The target is the ribosomal silencing factor RsfS from Planctomycetota. Its site combines a patch of beta sheet with helices and loops.

Target sequence: MTQGRSTDRPFTWNHMMSRSRSNADPSEILAFATDAAKVLRDDKCDEVTLLDVRGLSQVSDFVLIASGTSERQMKTAAQSVEDLGKERGTPHYKSTRDTGTTWIVVDFVETVVHLFEPDHRLYYDLESLWSEGRKVNWD

Starting minibinder, 68 residues: GIYTETYTGERGDITAEINLTYDEDKRTVDINLNKLDKKTGKLLDKKFHVPYELAEIILEILMEIAEQ

Modelled complex:
């Protein structure tokens, strides 16, 4: 079995080392993910879907996926969840709001938010990567 | 310029390959995952075109999926 670097061994690849989890309680993490979904709904995103990937992924606990109506609207929605993170003491780790056009990511570590233009959401079909994940009733 | 990076993995009947092609001028990355289970014939083929700032998290997600 072959890898491109000696530190990227098969199925033991490096995680992002600077991306550290918060000290928040699990209930606070769920509450944040739920409230982020509501923020996206209130900002008029469509098909807001919150996936519980705990036990399936080491990257995050929740994946939040939504469809936007325009680049401008998606940037506004991304700003709204970024503001929520700041208000809750869980600011985002990374955001592509400034440069994103058809796909914006706001990464809060335990919760990762994906905002898509609808055709790109269909094309990437990101939800299928976590088909065993549970959809959370957040509304 | 164009810069390419490839990760490969194999375990039993499962093979996986992740290719990254960086476009330094546009600051974008094409990330392709090909995962084949030769025993069942299941194929997972995912293609992403993303800016550099998304490459790290998408790669980590795809590596995790490849290992499943």
């Amino acid at each position: 079995m072959t890898q491109g670097r000696s530190t990227d061994r098969p199925f033991t690849w490096n995680h992002m080392m600077s991306r550290s989890r918060s000290n928040a309680d699990p209930s606070e993490i769920l509450a944040f993910a739920t409230d982020a979904a509501k923020v996206l709904r209130d900002d008029k995103c469509d098909e807001v879907t919150l996936l519980d990937v705990r036990g399936l992924s080491q990257v995050s606990d929740f994946v939040l996926i939504a469809s936007g109506t325009s680049e401008r609207q998606m940037k506004t929605a991304a700003q709204s969840v970024e503001d929520l993170g700041k208000e809750r003491g869980t600011p985002h780790y990374k955001s592509t709001r400034d440069t994103g056009t058809t796909w914006i990511v706001v990464d809060f570590v335990e919760t990762v938010v994906h905002l898509f233009e609808p055709d790109h959401r269909l094309y990437y079909d990101l939800e299928s990567l976590w088909s065993e994940g549970r959809k959370v009733n957040w509304d | 310029g164009i810069y390419t990076e490839t990760y490969t993995g194999e375990r039993g009947d499962i093979t996986a390959e992740i290719n990254l092609t960086y476009d330094e001028d546009k600051r974008t990355v094409d990330i392709n995952l090909n995962k084949l289970d030769k025993k069942t014939g299941k194929l997972l083929d995912k293609k992403f075109h993303v800016p550099y700032e998304l490459a790290e998290i998408i790669l980590e997600i795809l590596m995790e999926i490849a290992e499943q």

All structures and binding outcomes here are computed predictions, and none has been measured. Each candidate makes swaps in the parent sequence, the best binder so far, and replaces it only if predicted to bind better.

The first candidate swaps F to Y at position 48, in the binder's fourth strand, where F rests against target W103, Y124 and L126. The swap is predicted to improve binding and enters the parent sequence. Y keeps all three partners, and binder Y7 gains a hydrogen bond to target R9. A ring seems suited to this aromatic patch, though the local contacts do not explain the hydroxyl's advantage.

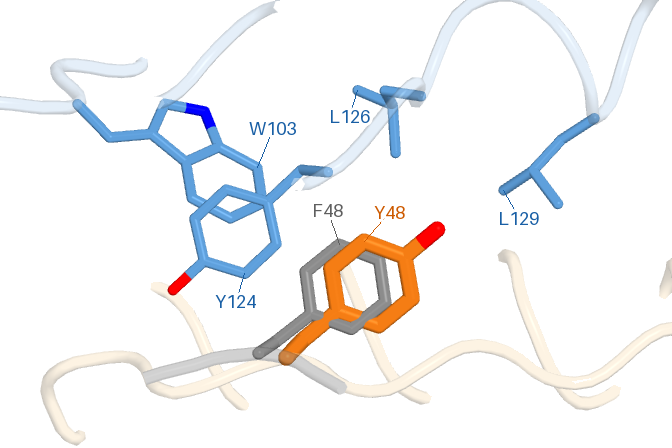
F (gray) to Y (orange) at position 48, among target W103, Y124, L126 and L129 (blue). These views use one predicted model apiece and draw its polar contacts as dashes; some don't hold up in repeat predictions, and the text doesn't count them.

Next come E to Q at position 5, Y to P at position 48 and L to Y at position 54. E5 forms a salt bridge with target R9, Y48 occupies the aromatic patch, and L54, in the binder's helix, touches target T96, W103 and V105. Predicted affinity decreases sharply, and no reliable pose emerges. Proline may disrupt the strand, or tyrosine may crowd the target's sheet.

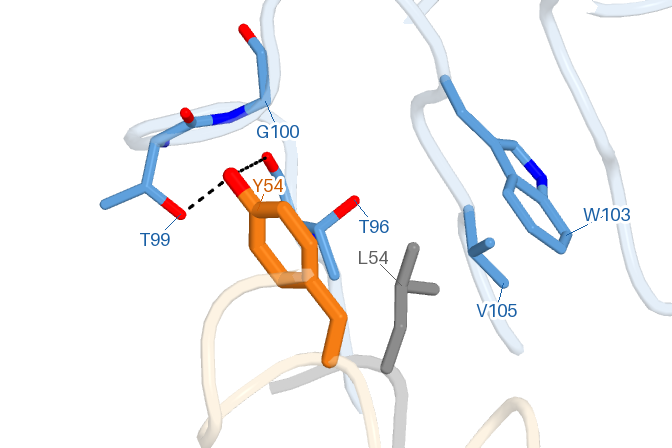
L to Y at position 54, near target T96, W103 and V105.

Another candidate pairs L to N at position 44 with I to S at position 65. L44 has no lasting target contact, while I65 lies against target L129. Predicted binding is much weaker. S65 only grazes L129, and binder L59 leaves target W13. Losing a hydrophobic side chain near the helix's end is a plausible cause.

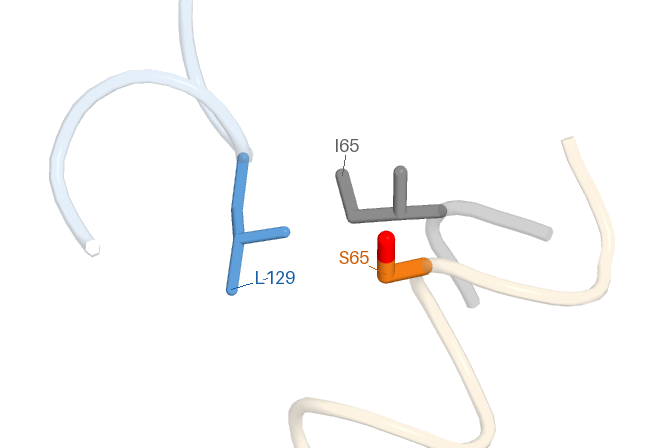
I to S at position 65, beside target L129.

Consider Y to F at position 48, L to M at position 54 and I to M at position 58, where all three parent residues touch target W103. Together they are predicted to destabilize the complex greatly. The pose shifts, and although both methionines reach W103, F48 loses target W103 and L126. Flexible methionines may hold this cluster less precisely than branched side chains.

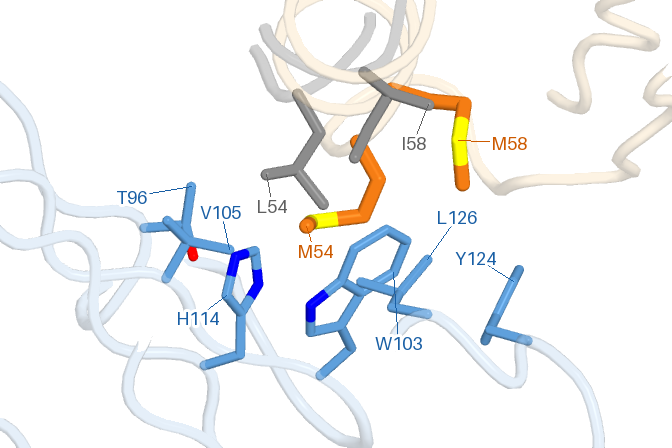
L to M at position 54 and I to M at position 58, around target T96, W103, V105 and Y124.

The next swaps are E to R at position 5, Y to K at position 52 and E to H at position 64. E5 pairs with target R9, Y52 touches target P10, and E64 hydrogen-bonds to target S57 and the Q58 backbone. They are predicted to impair binding severely. In a shifted pose, the R9 and P10 contacts vanish, and H64 meets target Q58 and V59 without those hydrogen bonds. Any of these losses could contribute.

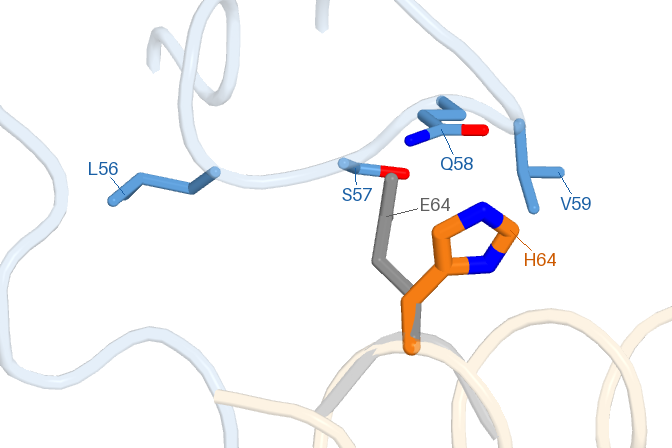
E to H at position 64, along target L56, S57, Q58 and V59.

Now take Y to F at position 3 and I to V at position 61. Y3 just brushes target S6, and I61 sits on target W130. Predicted affinity decreases. F3 reaches target D8 and R9 while V61 retains W130, so the contacts offer no clear explanation.

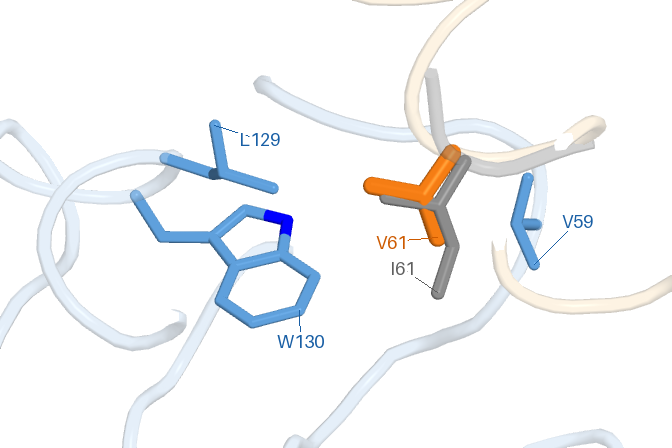
I to V at position 61, near target V59, L129 and W130.

L to S at position 44 accompanies L to E at position 59. Of the two leucines, only L59 has a steady partner, target W13. Predicted binding is far weaker, and the binder cannot be placed with confidence. A charge facing the tryptophan ring is a likely liability, though the swaps are not separated.

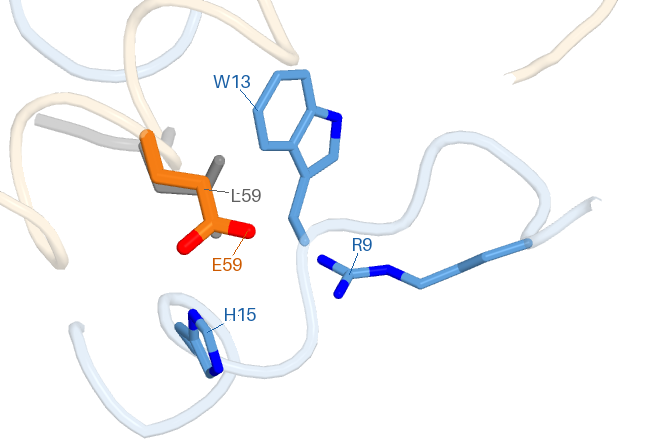
L to E at position 59, near target R9, W13 and H15.

Y to V at position 48 comes with I to V at position 57. Y48 contacts the aromatic patch, and I57 touches target M16. The pair is predicted to weaken binding greatly, leaving no dependable pose. Valine may be too short to span the patch.

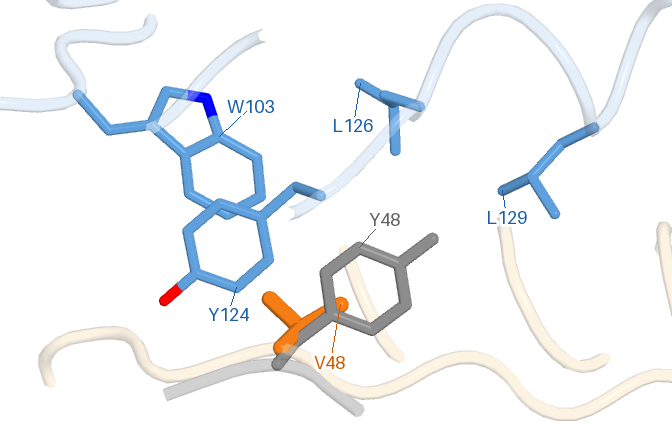
Y to V at position 48, overlaid on the parent's pose beside target W103, Y124 and L126.

A single swap, Y to E at position 48, again changes the residue facing target W103, Y124 and L126. Predicted affinity decreases steeply, and the pose becomes uncertain. Here the effect belongs to one position, probably because a carboxylate is costly to bury and cannot replace a ring's broad surface.

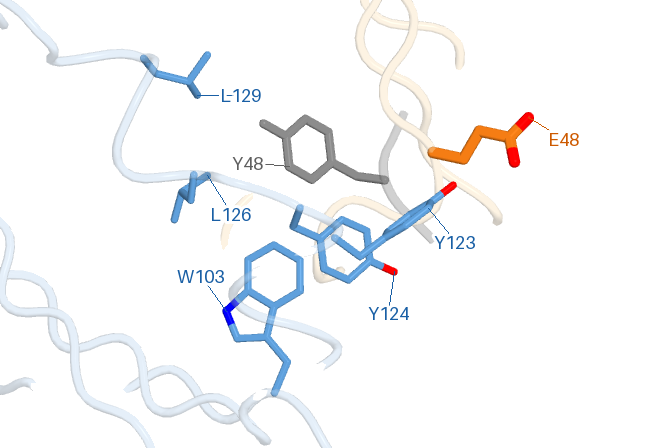
Y to E at position 48, overlaid on the parent's pose near target W103, Y124 and L126.

The next candidate combines L to I at position 44, E to D at position 64 and I to V at position 65. L44 lacks a steady partner, E64 bonds to target S57 and Q58, and I65 touches target L129. The set is predicted to strengthen binding, and all three swaps are carried forward. D64 keeps both hydrogen bonds and adds target V59, V65 retains L129, and I44 skims it. Binder K42 gains a salt bridge to target E132. Shorter side chains may seat the helix better, but no swap can be credited alone.

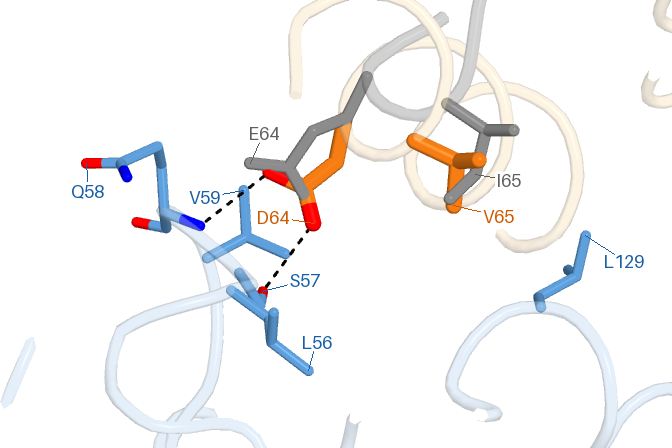
E to D at position 64 and I to V at position 65, with target S57, Q58, V59 and L129.

H to N at position 49 is tried with E to D at position 60. The H49 backbone hydrogen-bonds to target Y124, and E60 forms a salt bridge with target R19. Predicted binding is weaker. The binder shifts, the backbone bond moves to target Y123, and Y48 loses target W103. D60 has no stable contact, perhaps because it falls short of R19.

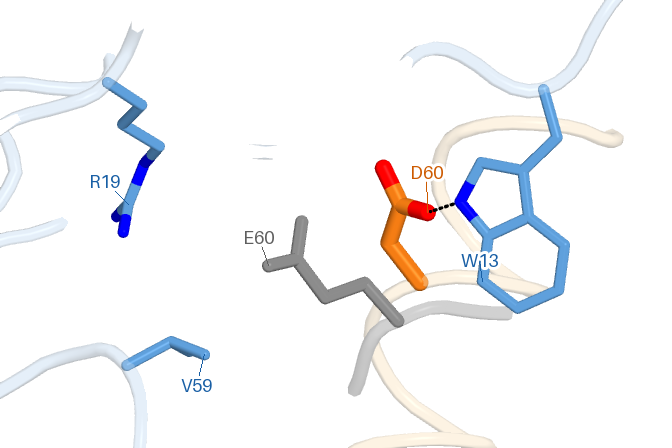
E to D at position 60, near target W13, R19 and V59.

Next are K to L at position 46 and V to I at position 65. Both parent residues touch target L129, and K46 also bonds to target D125 and S128. The swaps are predicted to destabilize the complex. The pose moves, L46 keeps only L129, and I65 scarcely reaches it. Leucine's inability to replace lysine's polar bonds probably contributes.

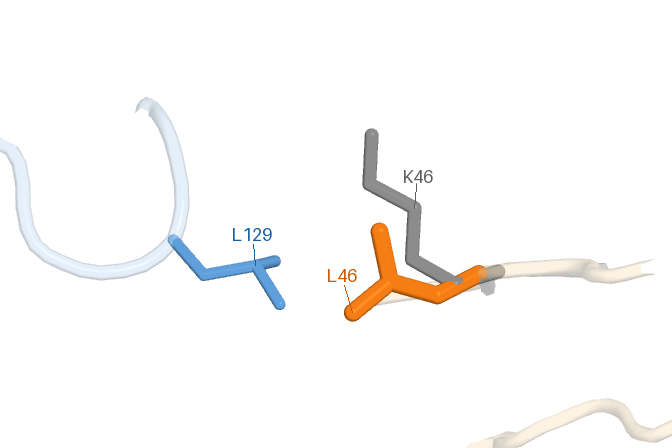
K to L at position 46 beside target L129, with the parent overlaid on the new pose.

Another candidate makes K to R at position 46 and E to R at position 56, whose parent residues form salt bridges with target D125 and K94, respectively. It is predicted to impair binding. Both bridges disappear in a shifted pose, although R46 keeps target S128 and L129. Repulsion between binder R56 and target K94 may be involved.

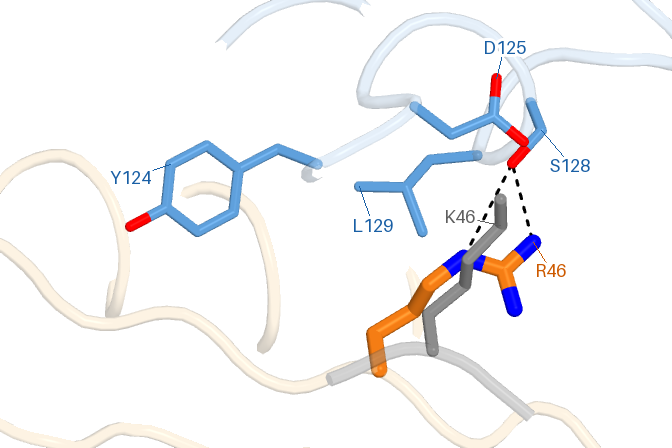
K to R at position 46, near target Y124, D125, S128 and L129.

Now P to S at position 51 joins E to F at position 60. P51 has no consistent contact, while E60 pairs with target R19. Predicted affinity increases, and both swaps enter the parent sequence. S51 touches target D98, and F60 nestles among target W13, M16, R19 and V59. Covering this largely nonpolar surface may outweigh the lost salt bridge, though S51 could also help.

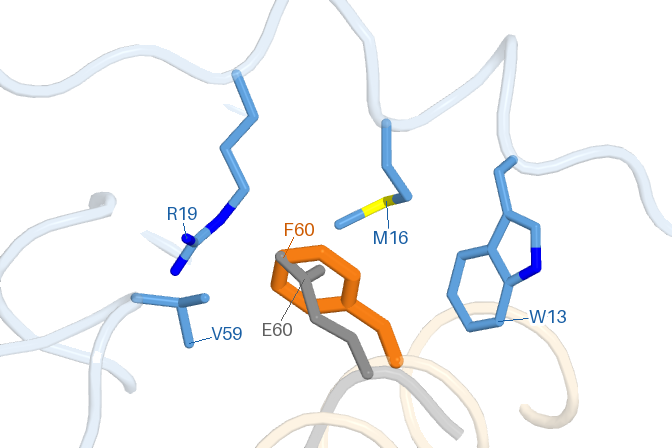
E to F at position 60, among target W13, M16, R19 and V59.

E to R at position 5 now appears alone, replacing a residue that lies against target R9. Predicted binding is weaker. The new arginine merely brushes target S6, and binder Y22 loses target P10. Like charges probably keep it away from R9.

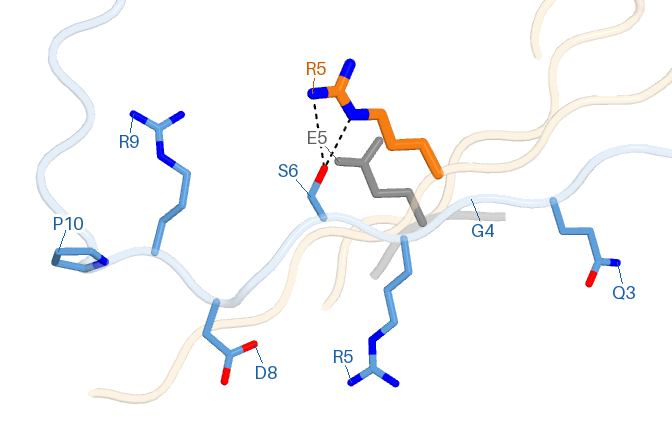
E to R at position 5, near target S6, R9 and P10.

E to R at position 5 then recurs with Y to R at position 22 and K to R at position 47. E5 touches target R9, Y22 covers target P10 and F11, and K47 grazes target Y124. Predicted affinity decreases. Binder R5 and R47 make only glancing contacts, and R22 holds none steadily. Added positive charge and a lost ring plausibly loosen the hold on the target's N-terminal loop.

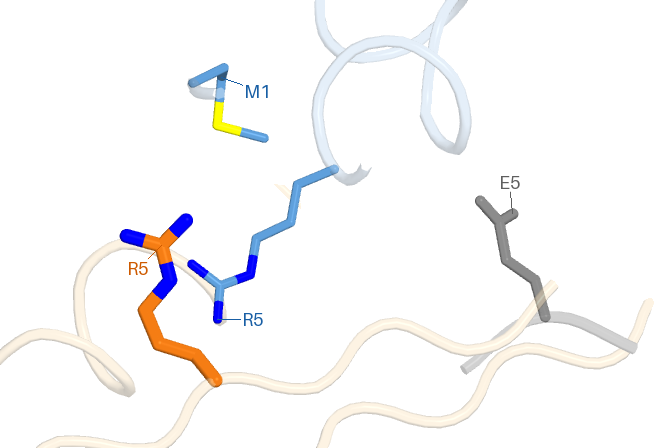
E to R at binder position 5 near target M1 and R5, with the parent overlaid on the new pose.

Consider L to Q at position 54, F to L at position 60 and V to S at position 65. L54 touches target D98, W103 and V105, F60 lies by target W13 and its neighbours, and V65 meets target L129 and W130. The swaps are predicted to weaken binding. Q54 bonds to the W103 backbone but loses V105, L60 loses W13, and S65 hardly touches L129. Reduced hydrophobic packing is the likely common thread.

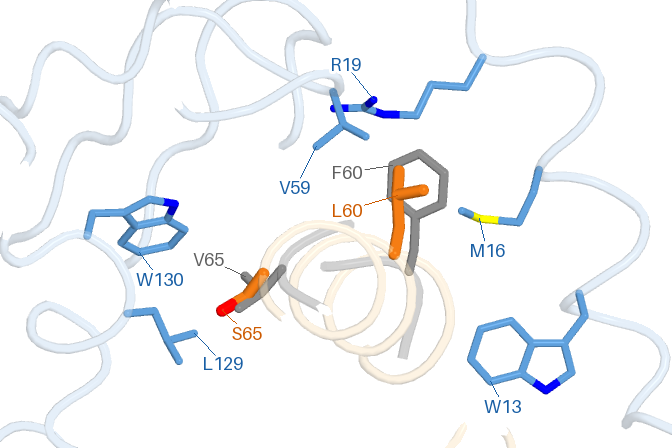
F to L at position 60 and V to S at position 65, with target W13, M16, L129 and W130.

The best design therefore carries I44, Y48, S51, F60, D64 and V65. Its predicted binding is far stronger than the starting design's, and its interface is modelled with confidence.

Final sequence: GIYTETYTGERGDITAEINLTYDEDKRTVDINLNKLDKKTGKLIDKKYHVSYELAEIILFILMDVAEQ

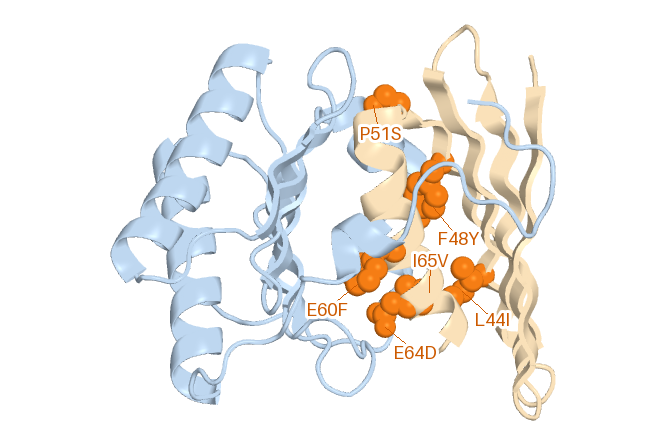
The final complex, with the target pale blue, the binder pale orange and the changed side chains as orange spheres.

Against this target, the predictions favor an aromatic residue at binder position 48, preferably Y, facing target W103, Y124 and L126. They also favor a hydrophobic helix face: L54 and I58 on target W103, L59 and a large ring at position 60 by target W13, and I61 and V65 toward target W130 and L129. Polar contacts frame this core, with K46 at target D125 and S128, E56 at target K94, D64 at target S57 and Q58, and E5 by target R9.

The clearest things to avoid are an acid at position 48 and arginine at position 5, each tested alone. Combined swaps argue more tentatively against proline or valine at 48, polar residues at 54, 59 and 65, and giving up the salt bridges at 46 and 56.